# Designing a minibinder for a Campylobacter lari WG repeat-containing protein

The binder covered an exposed strand edge and a neighboring hydrophobic patch near the C-terminal end of the target, a WG repeat-containing protein from Campylobacter lari (possibly one domain of it). All complexes here were modeled, and all binding outcomes were predicted from them rather than measured.

Target sequence: MVVKVKYDDVANFSEGFAAVKLKDKWGFVDEKDKILVEPKFNFVSDFTNGFAKVRLNGKFGLINTKGDFFIEPEFDKIEQLENIILISKNEKYGIVSFSGKILEPQFDSIQKSYNQKIFMVEKDSKIGLVDKEMQIIIEPKFDTVSYKKMIFYR

Starting 70-residue binder: MEKYELIPRKGPDFTIKFIFSEDEDYPLEAKYKVKGKEKIKYTEKTKSFSELIKIIKKAVAEAEEEAEKE

The two are predicted to dock like this:
């Protein structure tokens, strides 16, 4: 296969793409050795659920399967959850929806609910709720917010 | 039909309780207890989760106005 001859390192394929390394920079190729992204990142993850985490100049971003940034490399941390993406900067947390809506890093903590449609956010020791489309359901003004599924016996 | 309970609390005297479901009509009940007094009650049906969220936000705002009264 031509891919190995060109590159200093080649990762296993995930979701149709493999990370490739050239001169200490990472990029991606498809299964036909077509370049998705030229080697330029200091770090890349495997593609998972249509995205790969990348690092450029010490900051994390996400690329999609077209090789475009879904999240520009501006954040200290990125974690893809089932229904949202967590971002951080300067020890504050934010959220990005899969539709691209963003709540910029501003919260001290973010916790998912059991159904991952609603996320508890903490700001200055007050609790609020946001949904997966970044609508603020309850402003962080409350000491506690209980959210749970009711159990019915029949 | 699954129902969900959402209870924001602020101090000992401010509690709002929402009970809702995720069926097509999104029925919502909202009950307030402010300073141990007067329950203000919503019962609403909405056509979407987005509309349910709008009603929750409205109910919180109304409960906060009620708490700021005497």
């Amino acid at each position: 296969m031509v891919v190995k001859v060109k590159y200093d390192d080649v990762a296993n394929f995930s979701e149709g793409f493999a990370a490739v390394k050239l001169k200490d920079k990472w990029g991606f190729v498809d299964e036909k050795d077509k370049i998705l992204v030229e080697p330029k990142f200091n770090f890349v993850s495997d593609f998972t659920n249509g995205f790969a985490k990348v690092r450029l100049n010490g900051k994390f971003g996400l690329i999609n399967t077209k090789g475009d940034f879904f999240i520009e490399p501006e954040f200290d941390k990125i974690e893809q959850l089932e229904n949202i993406i967590l971002i951080s900067k300067n020890e504050k947390y934010g959220i990005v929806s899969f539709s691209g809506k963003i709540l910029e890093p501003q919260f001290d903590s973010i916790q998912k609910s059991y159904n991952q449609k609603i996320f508890m956010v903490e700001k200055d020791s007050k609790i609020g709720l946001v949904d997966k489309e970044m609508q603020i359901i309850i402003e962080p003004k409350f000491d506690t917010v209980s959210y749970k599924k009711m159990i019915f016996y029949r | 039909m699954e129902k969900y309970e959402l209870i924001p609390r602020k101090g000992p005297d401010f509690t709002i309780k929402f009970i809702f479901s995720e069926d097509e009509d999104y029925p919502l009940e909202a009950k307030y207890k402010v300073k141990g007094k007067e329950k203000i009650k919503y019962t609403e049906k909405t056509k979407s989760f987005s509309e349910l969220i709008k009603i929750i936000k409205k109910a919180v705002a109304e409960a906060e106005e009620e708490a700021e009264k005497e």

The binder's first strand paired with target residues Asp143 to Met150, while its second strand and helix lay against side chains including Ile118, Ile137, Phe142 and Tyr147. Below, residues numbered above 100 belong to the target and the rest to the binder. Each mutant was made from, and compared with, the best design up to that point, called the working design.

## The first strand, its turn and their neighbors

The first mutant was Gly11Leu + Ile56Val. Gly11, in the loop after the first strand, made a backbone hydrogen bond to target Asp143, and Ile56, in the helix, rested on Ile137. The mutant was predicted to perform far worse than the working design. Its placement on the target was too uncertain to read contacts from, and the loss could not be assigned to either edit.

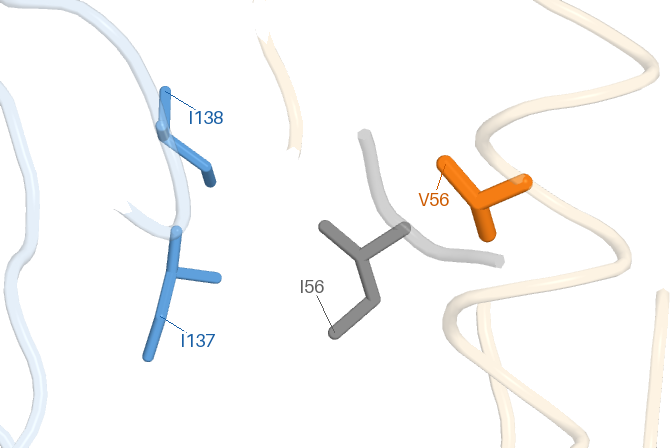
Ile56Val beside target Ile137 and Ile138, with the old side chain in gray, the new one in orange and target residues in blue. Each close-up shows one of several predicted models, with close polar atoms joined by dashes; the text goes by what most predictions agree on, which may be fewer bonds.

Gly11Ala altered only the glycine bonded to Asp143, adding a methyl group. In the model, this left the binder much less sticky toward the target, and no reliable binding arrangement emerged. Glycine can adopt backbone angles that are costly for other residues, so the turn may have needed that freedom, or lacked room for a side chain.

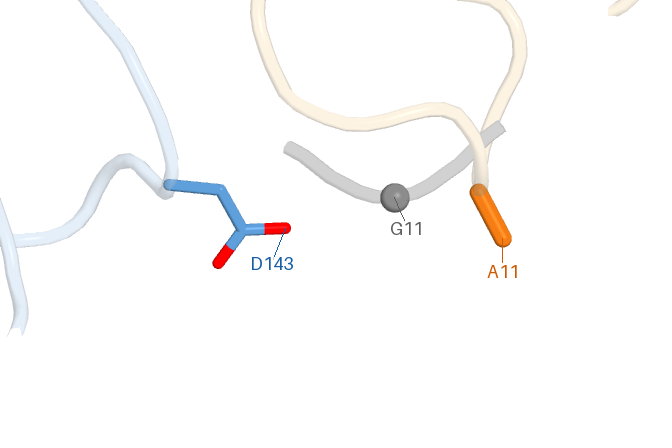
Gly11Ala near target Asp143, with the mutant laid onto the earlier design's pose.

Phe14Arg + Glu64Lys replaced a second-strand ring that lay against target Phe142 and a helix glutamate that formed a salt bridge with Lys141. Predicted binding fell far below that of the working design, and the complex could not be modeled with confidence. Putting a charge against an aromatic patch or facing lysine with lysine could each have been costly, but the edits were not separated.

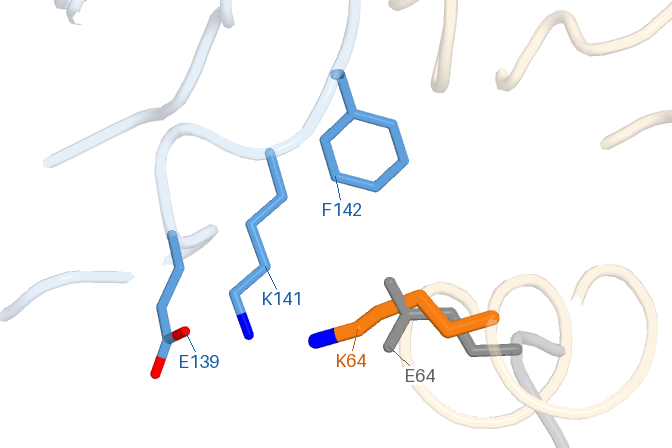
Glu64Lys with target Glu139, Lys141 and Phe142.

Leu6Gln changed a first-strand side chain nestled among target Leu129, Ile138 and Tyr147. The computed change in binding was a large decrease. The model did not settle on a trustworthy position for the binder. Glutamine is close to leucine in size, so the likely problem was burying a polar amide among greasy side chains.

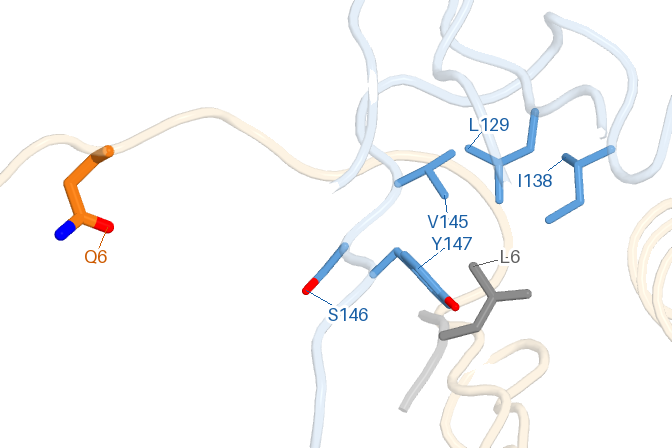
Leu6Gln, laid onto the earlier design's pose, with target Leu129, Ile138, Val145, Ser146 and Tyr147.

Gly11Arg put a long, positive side chain on the residue whose backbone bonded to Asp143. The predicted effect on binding was strongly unfavorable, again without a dependable docking. Arginine could in principle have paired with the aspartate, but it fared poorly just as alanine had, which pointed to a need for glycine itself.

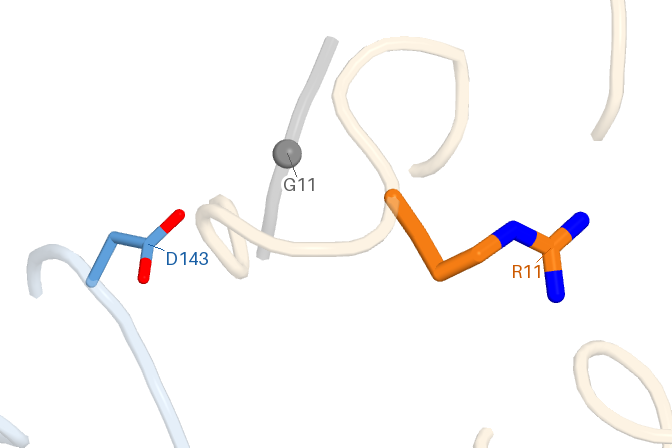
Gly11Arg near target Asp143, with the mutant laid onto the earlier design's pose.

## Along the paired strands

Pro8Ala replaced a first-strand proline that touched target Ile138 and Phe142. The edit was predicted to help binding, and it entered the working design. Ala8 kept only the Phe142 contact, and binder Glu5 stopped packing against Lys148, so added contacts did not explain the gain. Proline lacks a backbone NH and fits poorly in most strands, and alanine may have let this one sit more naturally.

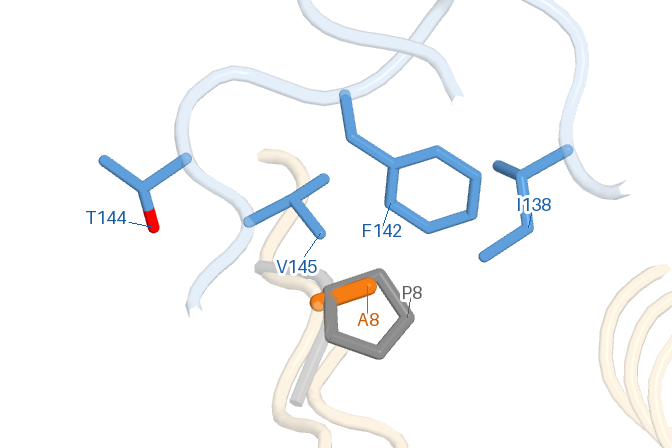
Pro8Ala with target Ile138, Phe142, Thr144 and Val145.

Ile7Arg changed a residue that met the target through backbone hydrogen bonding with Ser146. The mutant was predicted to perform on par with the working design and was not kept. Arg7 preserved that pairing, which probably explained why such a different side chain was tolerated.

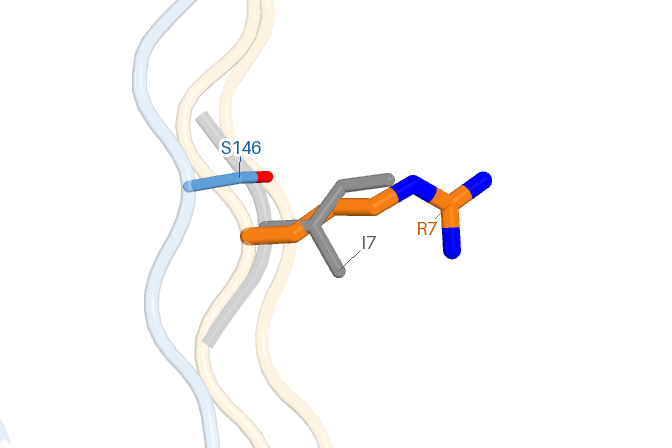
Ile7Arg beside target Ser146.

Lys3Ala trimmed a residue that both paired with the backbone of target Met150 and leaned on that methionine. The modeled binder was no more or less sticky, so Lys3 stayed. Ala3 retained the backbone pairing and touched Phe152 instead, suggesting that the long side chain contributed little.

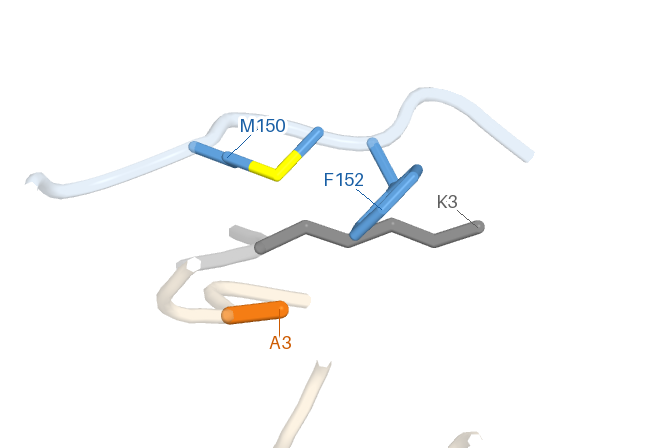
Lys3Ala with target Met150 and Phe152.

Glu2Lys reversed the charge of a residue that lay against target Lys149 and formed a salt bridge with it. Predicted binding paralleled that of the working design, and the edit was dropped. Lys2 still touched Lys149, now with like charges close together. At the flexible end of the chain, water may have screened both attraction and repulsion.

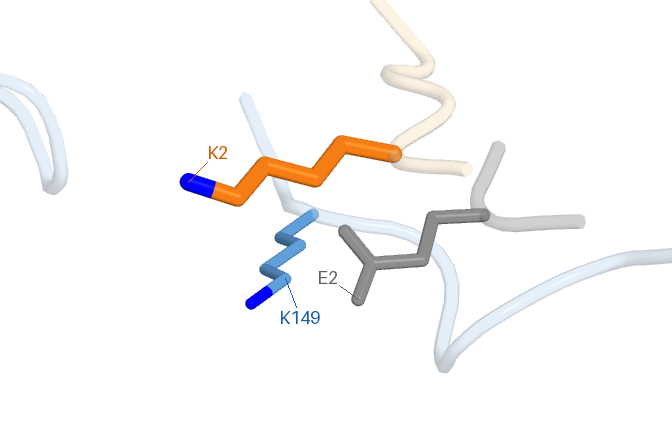
Glu2Lys beside target Lys149.

## The helix and the sheet beside it

Ile53Leu reshaped a helix side chain that contacted target Asp131 and Ile137. The computed change in binding was a large increase, and the edit joined Pro8Ala in the working design. Leu53 kept both contacts and also reached Ile118, while binder Glu64 came to rest on Phe142. Leucine branches farther from the backbone and suits helices better than isoleucine, so it plausibly improved the fit without adding bulk.

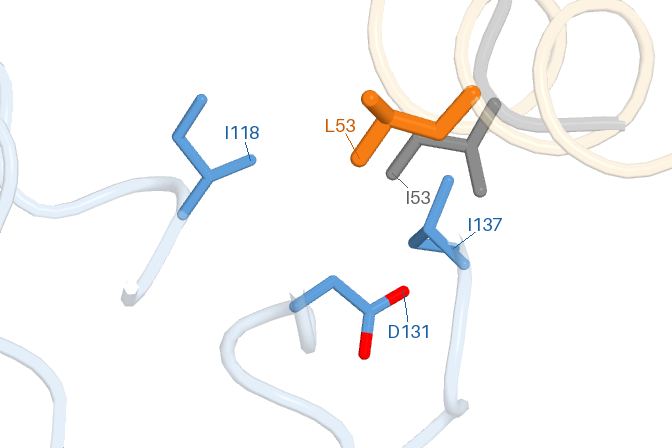
Ile53Leu with target Ile118, Asp131 and Ile137.

Lys10Leu replaced a first-strand lysine that lay on target Phe142, close to the like charge of Lys141. The prediction was strongly unfavorable. Leu10 still touched Phe142, but binder Lys3 lost its packing on Met150 and Glu22 lost a salt bridge to Lys117. The local contacts did not explain so large a drop, though a long side chain with a charged tip may suit this spot near Asp143.

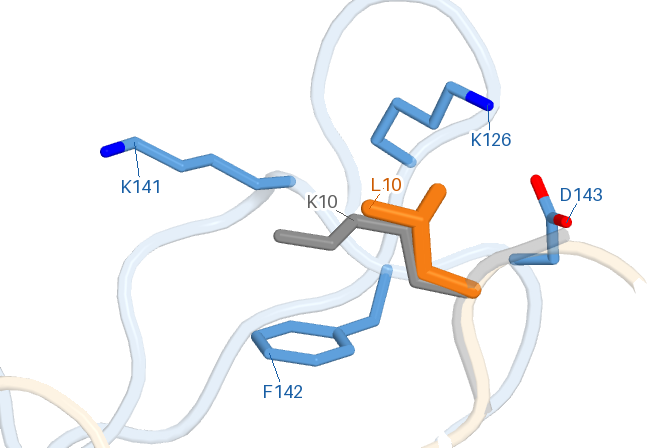
Lys10Leu with target Lys126, Lys141, Phe142 and Asp143.

Ile19Asn made a polar residue of a second-strand isoleucine that touched target Met150. The edit was predicted to be neutral for binding and was not carried forward. Asn19 had no consistent contact with the target, so the packing on Met150 appeared dispensable.

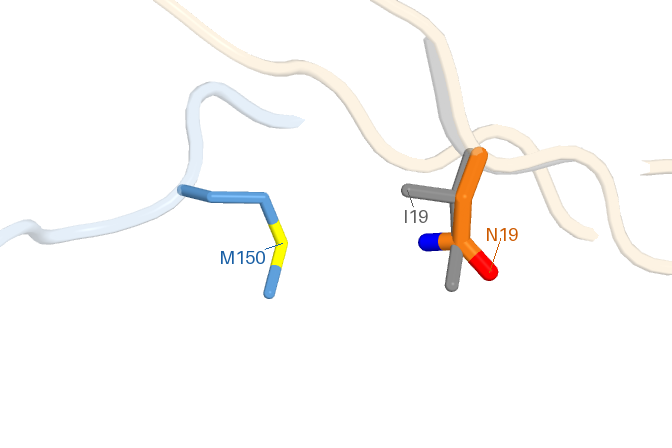
Ile19Asn near target Met150.

Val60Asp introduced a charge where the helix pressed on target Ile138 and Phe142. The mutant was predicted to perform far worse than the working design. Asp60 traded both contacts for a salt bridge with Lys141. Binder Leu6, Ile16 and Phe18 picked up packing on Tyr114, Phe142 and Ile138, respectively, while Phe20 left Tyr147 and Glu22 lost its bonds to Asn115 and Lys117. The new ion pair probably could not repay the cost of placing a carboxylate on the hydrophobic patch.

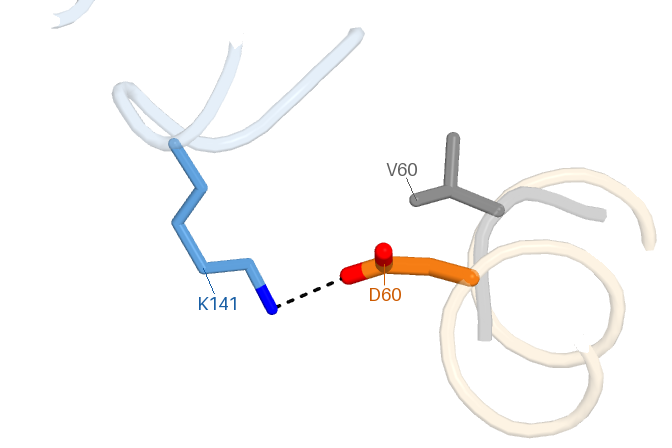
Val60Asp near target Lys141, with the old binder laid onto the new pose.

## The hydrophobic patch and its rim

Phe14Leu + Ala59Val changed the ring lying on target Phe142 and a helix alanine with no regular target contact. Together, the edits made the modeled binder stickier, and both entered the working design. Leu14 stayed on Phe142, binder Ile16 joined it there, and Lys10 gained packing on Lys141. Val59 remained off the interface. The smaller leucine may have let its neighbors close in, or valine may have firmed up the binder's fold, but neither was tried alone.

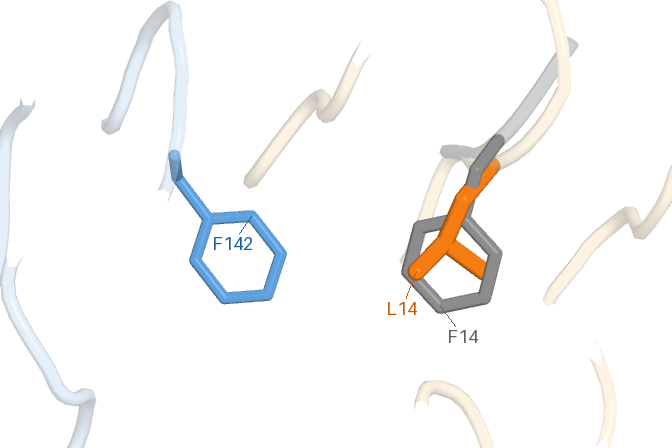
Phe14Leu beside target Phe142.

Phe49Glu + Lys58Glu altered a helix ring resting on target Lys117 and Ile118, along with a lysine that made no lasting target contact. The mutant underperformed the working design in predicted binding. Glu49 only grazed Lys117, Glu58 stayed clear of the target, and binder Glu22 lost its salt bridge to Lys117. Uncovering Ile118 was a plausible cause, although an effect of Lys58Glu could not be excluded.

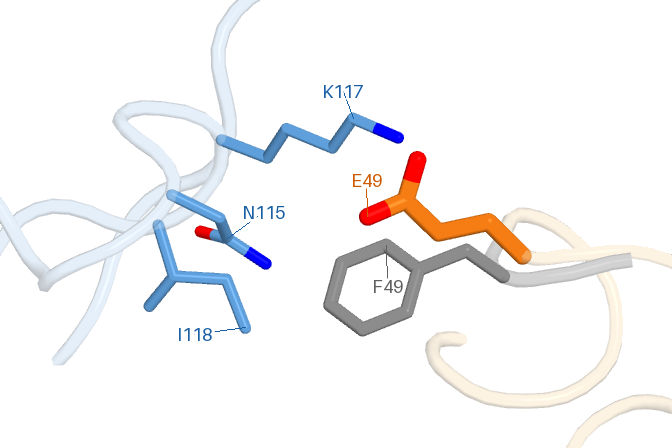
Phe49Glu with target Asn115, Lys117 and Ile118.

Lys10Arg + Glu22Asp conserved both charges. Lys10 had packed against target Lys141 and Phe142, while Glu22, in a loop, had a hydrogen bond to Asn115 and a salt bridge to Lys117. Computed binding showed essentially no change, and neither edit was kept. Arg10 held on to Phe142 alone, and the shorter Asp22 kept only the Asn115 bond. Unless the edits offset each other, the salt bridge mattered little, and arginine supplied something at position 10 that leucine had not.

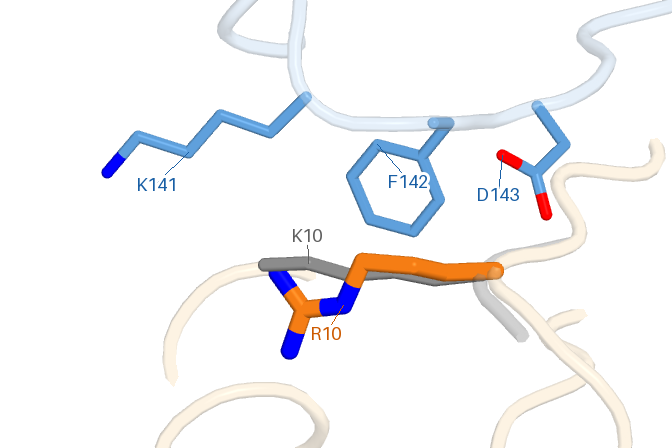
Lys10Arg with target Lys141, Phe142 and Asp143.

Ala8Arg enlarged the small first-strand residue touching target Phe142. The predicted effect was strongly unfavorable. Arg8 still reached Phe142, but the binder shifted and the strand pairing slipped: Met1 took over the Met150 backbone from Lys3, which paired with Lys148 and left Phe152. Glu2 gave up its salt bridge to Lys149 and lay against Tyr147. A site that accommodated proline and preferred alanine probably had no room for a long, charged side chain.

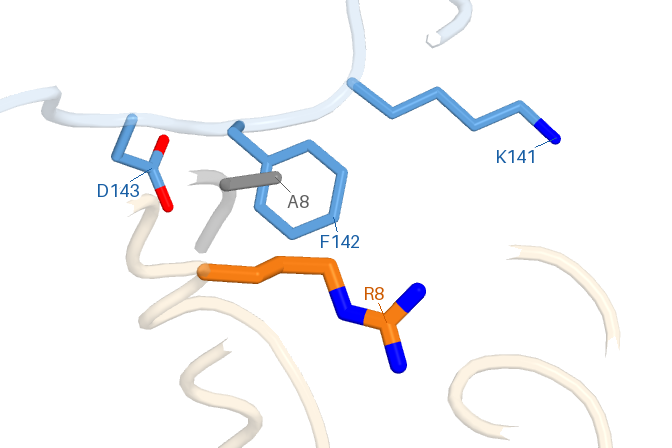
Ala8Arg with target Lys141, Phe142 and Asp143, with the old binder laid onto the new pose.

## The whole interface

The best design overall carried Pro8Ala + Phe14Leu + Ile53Leu + Ala59Val. It was predicted to bind far better than the starting design, with a confidently modeled interface.

Final sequence: MEKYELIARKGPDLTIKFIFSEDEDYPLEAKYKVKGKEKIKYTEKTKSFSELLKIIKKVVAEAEEEAEKE

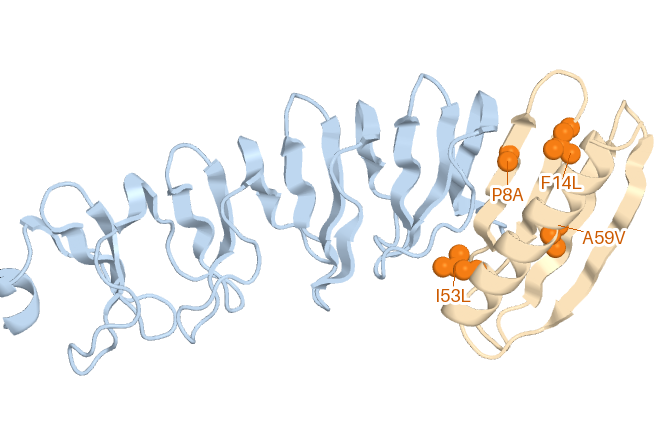
The final complex, with the target in pale blue, the binder in pale orange and side chains that differ from the start as orange spheres.

The predictions favored a binder that paired with the target's edge strand through the backbones of residues 3, 5, 7 and 9, then turned at Gly11 beside Asp143. Along that strand, they preferred hydrophobic leucine at position 6, facing Leu129 and Tyr147, small alanine at 8, and a long, positive side chain at 10.

They also favored nonpolar cover for the adjacent patch: Leu53 on Ile118 and Ile137, Val60 on Ile138 and Phe142, and, on the evidence of paired edits, Leu14 on Phe142 and Phe49 on Ile118. Side chains at positions 2, 3, 7 and 19 tolerated the substitutions tried, and peripheral salt bridges seemed to count for little. The predictions argued against replacing Gly11, putting leucine at 10 or a bulky charge at 8, and setting polar or charged groups on the hydrophobic patch, even where a salt bridge was within reach.